Mutating a minibinder against the chaperone Skp

The target was Skp from Cyclonatronum, a periplasmic chaperone for outer membrane proteins: MLVLGVSQLFAQQRIGYAEPQRILDSIPEREQVETQLEAFYNEWEQDYNQMYERYSEELFLFEESRNQLSSAQVRQEEARLSQMVEELTLMQQEFGVMFEERRAELLIPIVERINRAIEAVAEERGLDYVFQSETSNAEPIFFIIRDNPHSVNITDEVIARMNR

The starting binder had 88 residues: SKEQIEQIKENLEIVREHREQLQENFAKSKESFAKMKEEPDGRAPPPPRKATDEYFKMSRDEINKAERFIRKLERQLEEEEEEEEEEQ

Folding the sequences together gives this model.
């Protein structure tokens, strides 16, 4: 044998990549998150619609009886109706932040599980780093690694590991 | 070797671009959340944000991983460049 010193495998860093949104879309926890967020929105919407319906009824009754009220009674009713509108406005303004907090609560354990699966696959394959090929918003990452033969896509292996 | 040096440089490019994407996504997420918290009249109490802050920390941890790996590759590149110079 004249093949001496197959070039020592130098301490080359091995890199993989994963598509986190594809992983998330392929596990049953995604549907559980969607269901819980829908329930959270529906509970808020139900409360909002009940308040709005009450406001609409009271506005209608006030407008029908307006000419039979004193000036002081009109001002009192207008102030009360304005407070109902303010409450409806506050419910809408705060919902966006409450929804994102709830979403984060549901996603944290899932992201931790995905990360553990990525780390496990990376260890099994001897990878030193794994990068994301998609954004968390399901937008494709347009970072193109066209001529890097050292990157390996581990997405399907991670999905398989998570669905065992 | 020169081939090893070129491979390390290519890996650095990949990880640096990944770090930049992570940093951009993190900044966009923080800006988007800050806009949601603005109060038109200033009367609403601040909403709870414990889980949102933990999620941002997870994103920051990914940036830190990329930065650590970049430093590892930079050290290896210096070592390979010094070895190549000594062999000449």
């Amino acid at each position: 044998m004249l093949v001496l010193g197959v070039s020592q495998l130098f301490a080359q860093q091995r890199i993989g990549y994963a598509e986190p949104q594809r992983i998330l879309d392929s596990i049953p926890e995604r549907e559980q998150v969607e269901t819980q967020l829908e329930a959270f929105y529906n509970e808020w919407e139900q409360d909002y619609n009940q308040m709005y319906e009450r406001y609409s009824e009271e506005l209608f009754l006030f407008e029908e009886s307006r000419n039979q009220l004193s000036s002081a009674q009109v001002r009192q009713e207008e102030a009360r109706l304005s407070q109902m509108v303010e409450e409806l406005t506050l419910m809408q303004q705060e919902f966006g932040v409450m929804f994102e907090e709830r979403r984060a609560e549901l996603l944290i354990p899932i992201v931790e599980r995905i990360n553990r699966a990525i780390e496990a696959v990376a260890e099994e394959r001897g990878l030193d780093y794994v990068f994301q090929s998609e954004t968390s918003n399901a937008e494709p990452i347009f970072f193109i690694i066209r001529d890097n033969p050292h990157s390996v896509n581990i997405t399907d292996e991670v999905i398989a590991r998570m669905n065992r | 070797s020169k081939e090893q040096i070129e491979q390390i440089k290519e890996n650095l490019e990949i990880v640096r671009e990944h770090r930049e994407q992570l940093q951009e996504n993190f900044a966009k997420s923080k800006e988007s959340f800050a806009k949601m918290k603005e109060e038109p009249d200033g009367r609403a109490p601040p909403p709870p944000r414990k889980a949102t802050d933990e999620y941002f920390k997870m994103s920051r941890d990914e940036i830190n991983k990329a930065e650590r790996f970049i430093r590892k590759l930079e050290r290896q590149l210096e070592e390979e460049e010094e070895e190549e110079e000594e062999e000449q």

The binder's two helices and connecting loop lay across two parts of Skp: a strand surface bearing Ile15, Tyr129, Phe131 and Gln132, and a helical stretch where Val97, Ala104, Ile108 and Val111 sat among glutamates. All structures and changes in binding were predicted, not measured. Each design was built from and compared with the baseline, the best design so far. Mutated residues always belong to the binder, and their contact partners to Skp.

The first design put lysine in place of Val15, asparagine in place of Met36, lysine in place of Arg43 and tyrosine in place of Met58. Val15 had touched Tyr129, Met36 had met Glu100, Arg43 had paired with Glu86, and Met58 had rested against Ile108 and Val111. Following these mutations, predicted binding was greatly reduced. No reliable binding position emerged, perhaps because several nonpolar contacts were disturbed at once.

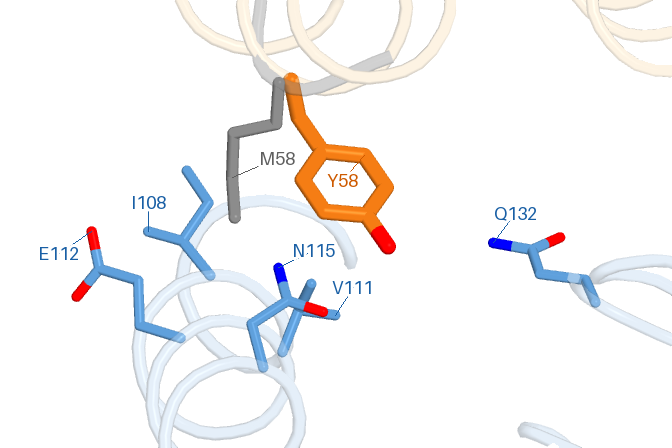
Tyrosine (orange) in place of Met58 (gray), overlaid on the baseline pose near Skp's Ile108 and Val111 (blue). The close-ups each come from a single predicted structure, whose polar contacts are dashed; only those that persist from model to model count as bonds in the text.

Next came alanine in place of Glu39, a loop residue without a lasting contact, and lysine in place of Glu62, which grazed Asn115 from the second helix. The pair made a better predicted binder and became the baseline. Lys62 hydrogen-bonded to Gln132, and the binder's Met36 gained contact with Skp's Gly96. Since Ala39 remained unengaged, position 62 was the likelier contributor, although shedding either negative charge may have suited this acidic site.

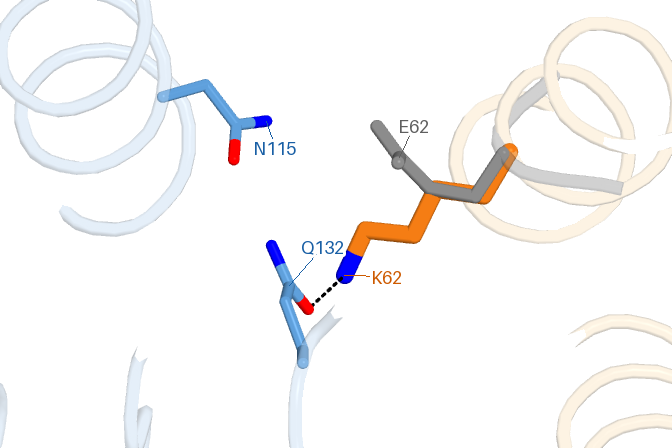
Lysine in place of Glu62, near Skp's Asn115 and Gln132.

Tyrosine in place of Val15, the first-helix neighbor of Tyr129, accompanied aspartate in place of Lys62, the partner of Gln132. The computed affinity trailed the baseline's by a wide margin, and the binder could not be placed confidently. The ring may have crowded Tyr129, or the short, acidic aspartate may have served Gln132 poorly.

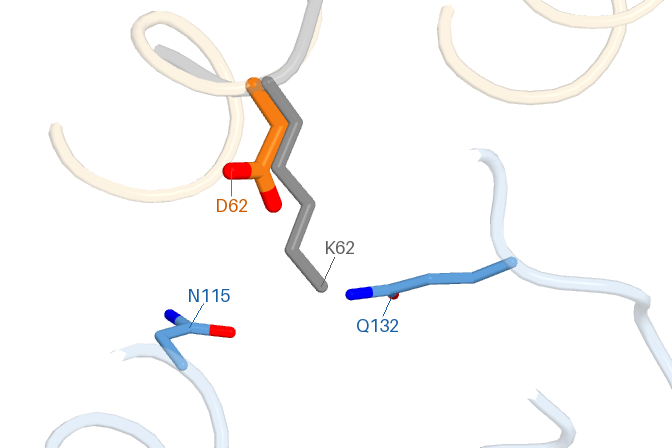
Aspartate in place of Lys62, overlaid on the baseline pose near Skp's Asn115 and Gln132.

Another design had aspartate in place of Gln7, which touched Gln12 and His150, and arginine in place of Ala51. Near the start of the second helix, Ala51 lay against Ala104 and Glu105 while its backbone hydrogen-bonded to Glu101. These mutations strongly disfavored predicted binding and left no dependable complex. Arginine might have complemented the nearby glutamates, but possibly lacked room.

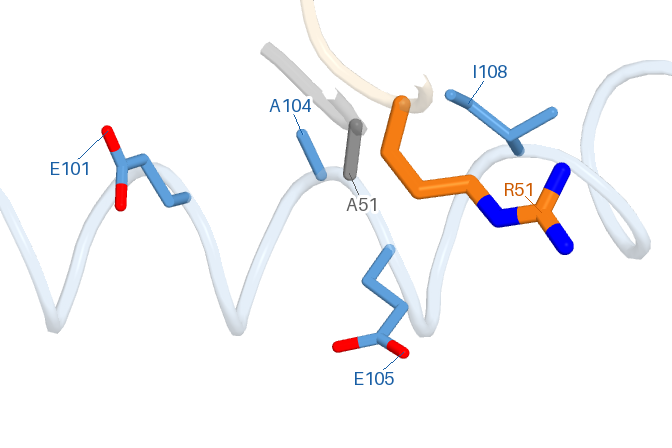
Arginine in place of Ala51, near Skp's Glu101, Ala104 and Glu105.

Phenylalanine in place of Met36, which touched Gly96 from the first helix, was paired with serine in place of the unengaged Ala39. Under these mutations, modelled affinity went down sharply. Neither new residue held a contact, and the binder shifted, gaining some packing elsewhere but losing hydrogen bonds to Skp's Gln13 and Glu101. A rigid ring may have fitted poorly where methionine could bend.

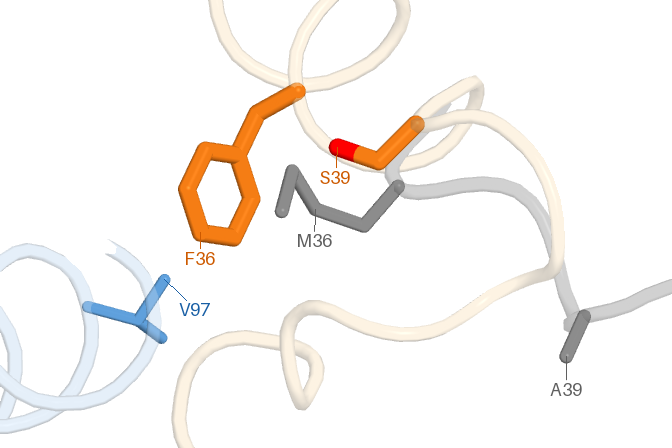
Phenylalanine and serine in place of Met36 and Ala39, near Skp's Val97, with the baseline overlaid on the new pose.

The next design put lysine in place of both Arg49 and Ala51, proline in place of Lys72 and arginine in place of Glu87. Ala51 had sat against Ala104 and Glu105, while the others only brushed Glu101, Gln13 and Val6, respectively. Following these mutations, predicted binding was much weaker, with no trustworthy pose. Bulk at position 51 and a helix-breaking proline were both plausible causes.

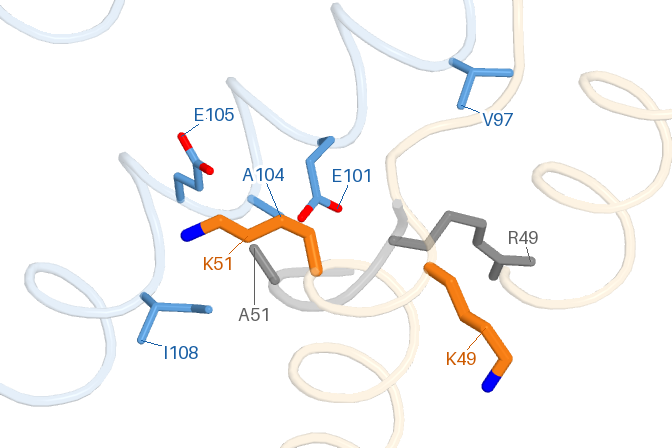
Lysines in place of Arg49 and Ala51, overlaid on the baseline pose near Skp's Glu101, Ala104 and Glu105.

Alanine in place of Gln4, which had no stable partner, came with phenylalanine in place of Ala51, beside Ala104 and Glu105. The prediction was a far worse binder. Its placement was uncertain, again consistent with limited space at position 51.

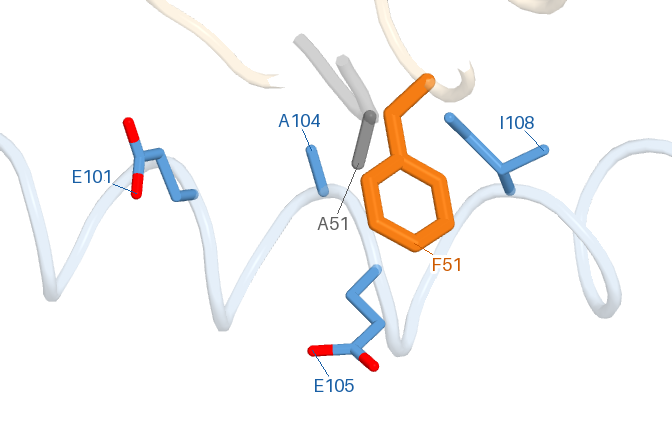
Phenylalanine in place of Ala51, near Skp's Ala104, Glu105 and Ile108.

Threonine in place of Arg49, the loop residue skimming Glu101, was combined with serine in place of Ala51, whose backbone bonded to that glutamate. The expected affinity fell short of the baseline's. Thr49 settled against Glu101 and the binder's Lys37 formed a salt bridge to it, but the backbone bonds from binder positions 50 and 51 disappeared. Even an added hydroxyl may have unseated this end of the helix.

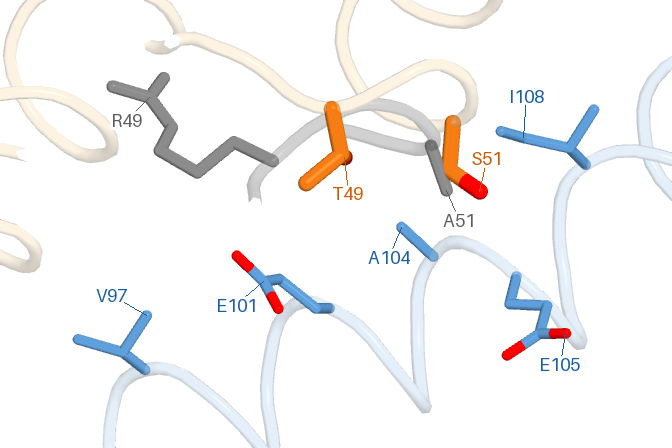
Threonine and serine in place of Arg49 and Ala51, near Skp's Glu101 and Ala104.

Leucine in place of Pro47, a loop contact with Val97, came with methionine in place of Lys62, which hydrogen-bonded to Gln132. Together they favored predicted binding and were carried forward. Leu47 reached Glu94 as well as Val97, while Met62 and the binder's His18 lay against Gln132. Broader packing at either site could explain the gain, and the lysine's hydrogen bond appeared dispensable.

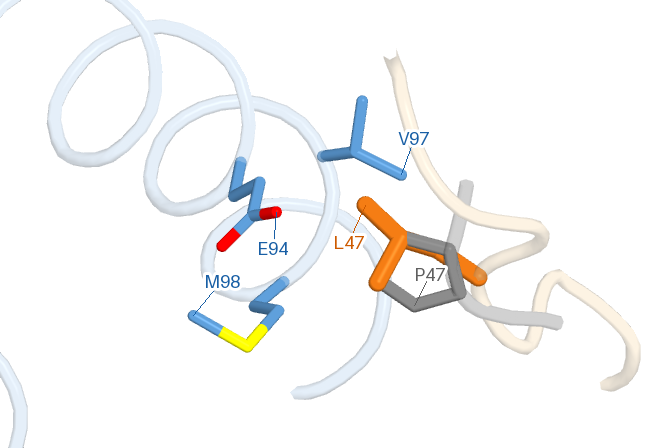
Leucine in place of Pro47, near Skp's Glu94, Val97 and Met98.

Along the second helix, one design put arginine in place of Glu54, isoleucine in place of Met58, glutamate in place of Lys65 and lysine in place of Leu73. Glu54 and Met58 had shared Ile108, with Met58 also reaching Val111; Lys65 had paired with Glu119, and Leu73 had touched Gln13. Under these mutations, computed affinity dropped steeply. No convincing complex formed, though repulsion between the new Glu65 and Skp's Glu119 may have contributed, as may branched isoleucine's shorter reach.

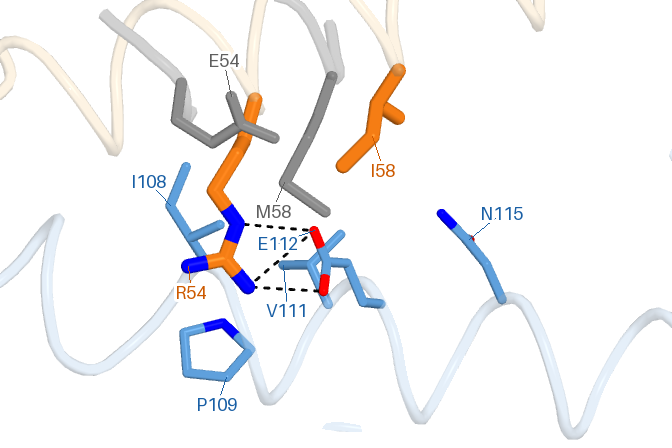
Arginine and isoleucine in place of Glu54 and Met58, near Skp's Ile108, Val111 and Glu112.

Lysine in place of Glu54, which lay on Ile108 near the like-charged Glu112, accompanied glutamate in place of Lys72, which brushed Gln13 and Asp128. Following these charge reversals, predicted binding was greatly reduced. Lys54 kept the Ile108 contact and gained a salt bridge to Glu112, so its contacts did not explain the loss. Glu72 made no lasting contact and may have been repelled by Asp128; the binder's Gln21 and Gln76 also lost packing on Skp's Thr135 and Gln13.

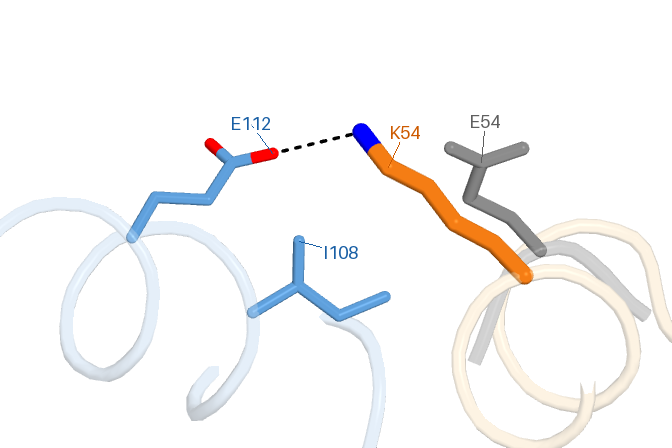
Lysine in place of Glu54, near Skp's Ile108 and Glu112.

Another design put threonine in place of Arg49, serine in place of Lys50, glycine in place of Ala51 and methionine in place of Tyr55. The first three had clustered around Glu101, with Ala51 also against Ala104 and Glu105, while Tyr55 had touched Leu107. This made a better predicted binder and the new baseline. Ser50 and Gly51 retained the backbone bonds to Glu101, and Met55 covered Ala104 and Ile108, although the binder's Met58 left Ile108. Glycine, lacking a side chain, may have let the helix sit closer while flexible methionine supplied packing, but neither was tested alone.

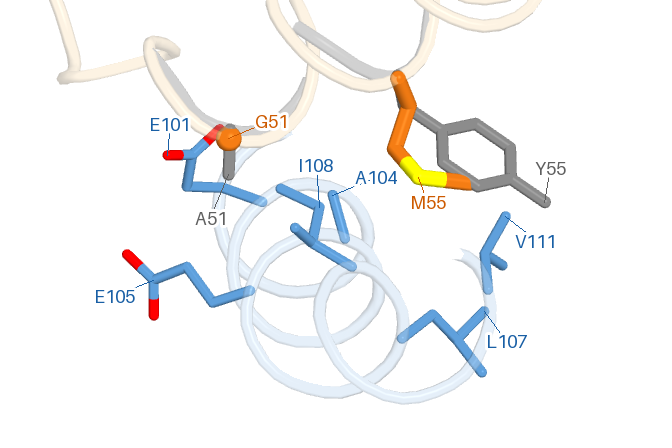
Glycine and methionine in place of Ala51 and Tyr55, near Skp's Glu101, Ala104 and Ile108.

Arginine in place of Glu13, which had no regular partner, was paired with alanine in place of Pro40, a loop contact with Gln93. Their influence on predicted binding was roughly neutral, and neither was kept. Arg13 stayed free, Ala40 met Glu94, and the binder's Arg43 gained salt bridges to Skp's Glu87 and Glu94. The loop seemed to trade contacts without net benefit.

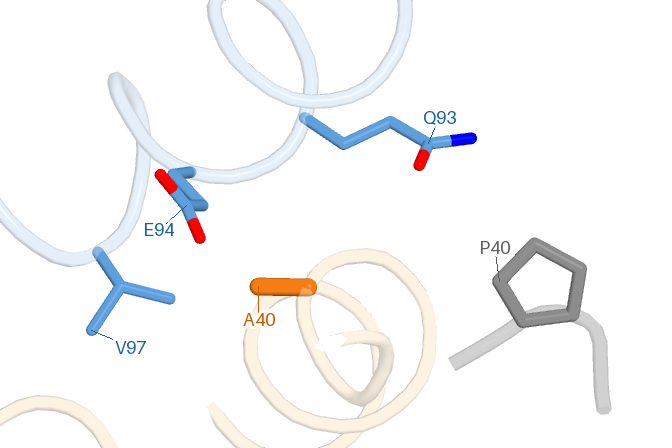
Alanine in place of Pro40, near Skp's Gln93 and Glu94, with the baseline overlaid on the new pose.

Glutamine in place of Thr52, which bonded to Glu101 through both backbone and hydroxyl, came with arginine in place of Lys65, by then only grazing Glu119 and Tyr129. Under these mutations, modelled affinity went down. Arg65 formed a salt bridge with Glu119, but Gln52 kept only the backbone bond. Losing the hydroxyl's bond may have outweighed the new charge pair.

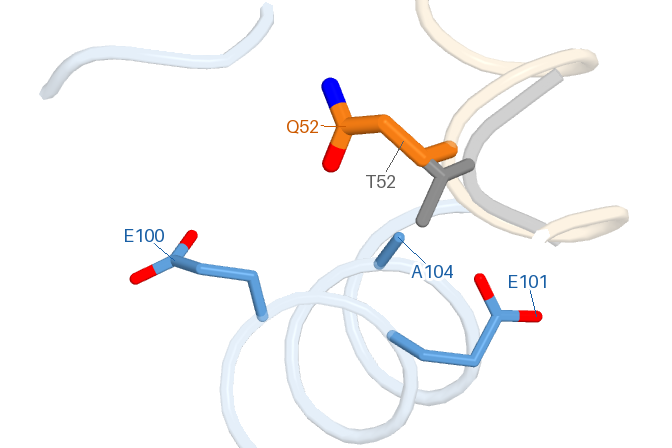
Glutamine in place of Thr52, near Skp's Glu100, Glu101 and Ala104.

Alanine in place of Thr52, that same partner of Glu101, accompanied isoleucine in place of Ala66, which faced Tyr129. Following these mutations, predicted binding was reduced. Ile66 still touched Tyr129, but its bulk may explain why the binder's Phe69 and Gln76 lost packing on Skp's Ile15 and Gln13. Position 52 again lost its side-chain bond, suggesting that the hydroxyl mattered.

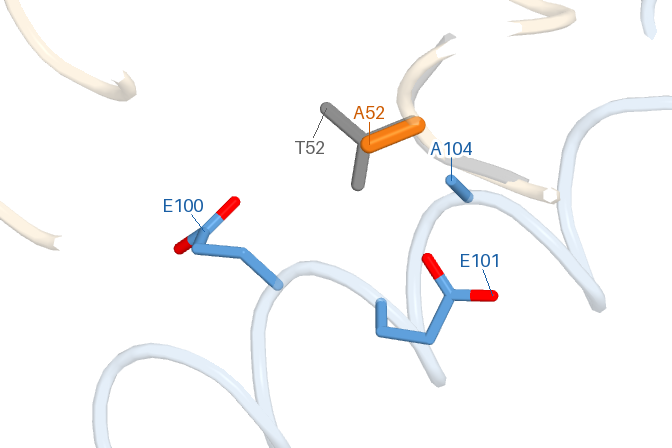
Alanine in place of Thr52, near Skp's Glu100, Glu101 and Ala104.

The best design carried Ala39, Leu47, Thr49, Ser50, Gly51, Met55 and Met62. It had a confidently modelled interface and was predicted to bind far better than the starting binder: SKEQIEQIKENLEIVREHREQLQENFAKSKESFAKMKEAPDGRAPPLPTSGTDEMFKMSRDMINKAERFIRKLERQLEEEEEEEEEEQ

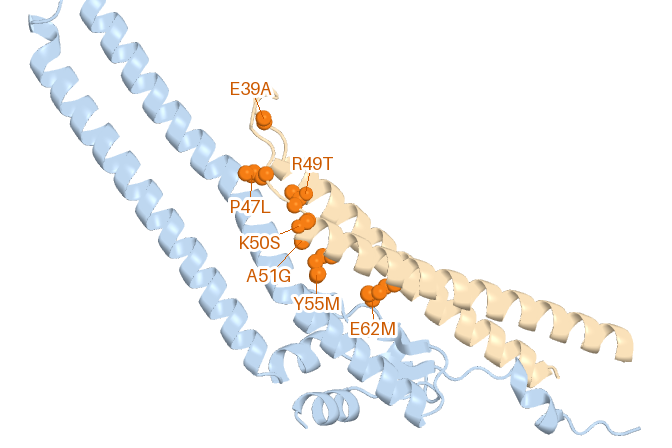
The final complex, with Skp pale blue, the binder pale orange and the mutated side chains as orange spheres.

Because mutations always came in groups, the preferences at single positions remained inferences. The predictions favored a binder whose second helix began against Skp's Glu101, with backbone hydrogen bonds from positions 50 to 52, glycine or alanine at 51 and threonine at 52. They also favored flexible nonpolar side chains: Leu47 and Met36 around Skp's Val97, Met55 on Ala104 and Ile108, Met58 on Val111 and Met62 on Gln132. On the strand surface, the binder's nonpolar Ile14, Val15, Ala66 and Phe69, with the hydrogen-bonding His18, covered Skp's Tyr129 and Phe131.

The predictions disfavored designs with anything larger than alanine at binder position 51, aromatic rings at 15, 36 or 58, an acid at 62 or proline within the second helix. Although the site was rich in glutamates, new salt bridges did not suffice to raise predicted affinity; the designs that advanced added packing while preserving the hydrogen bonds to Skp's Glu101.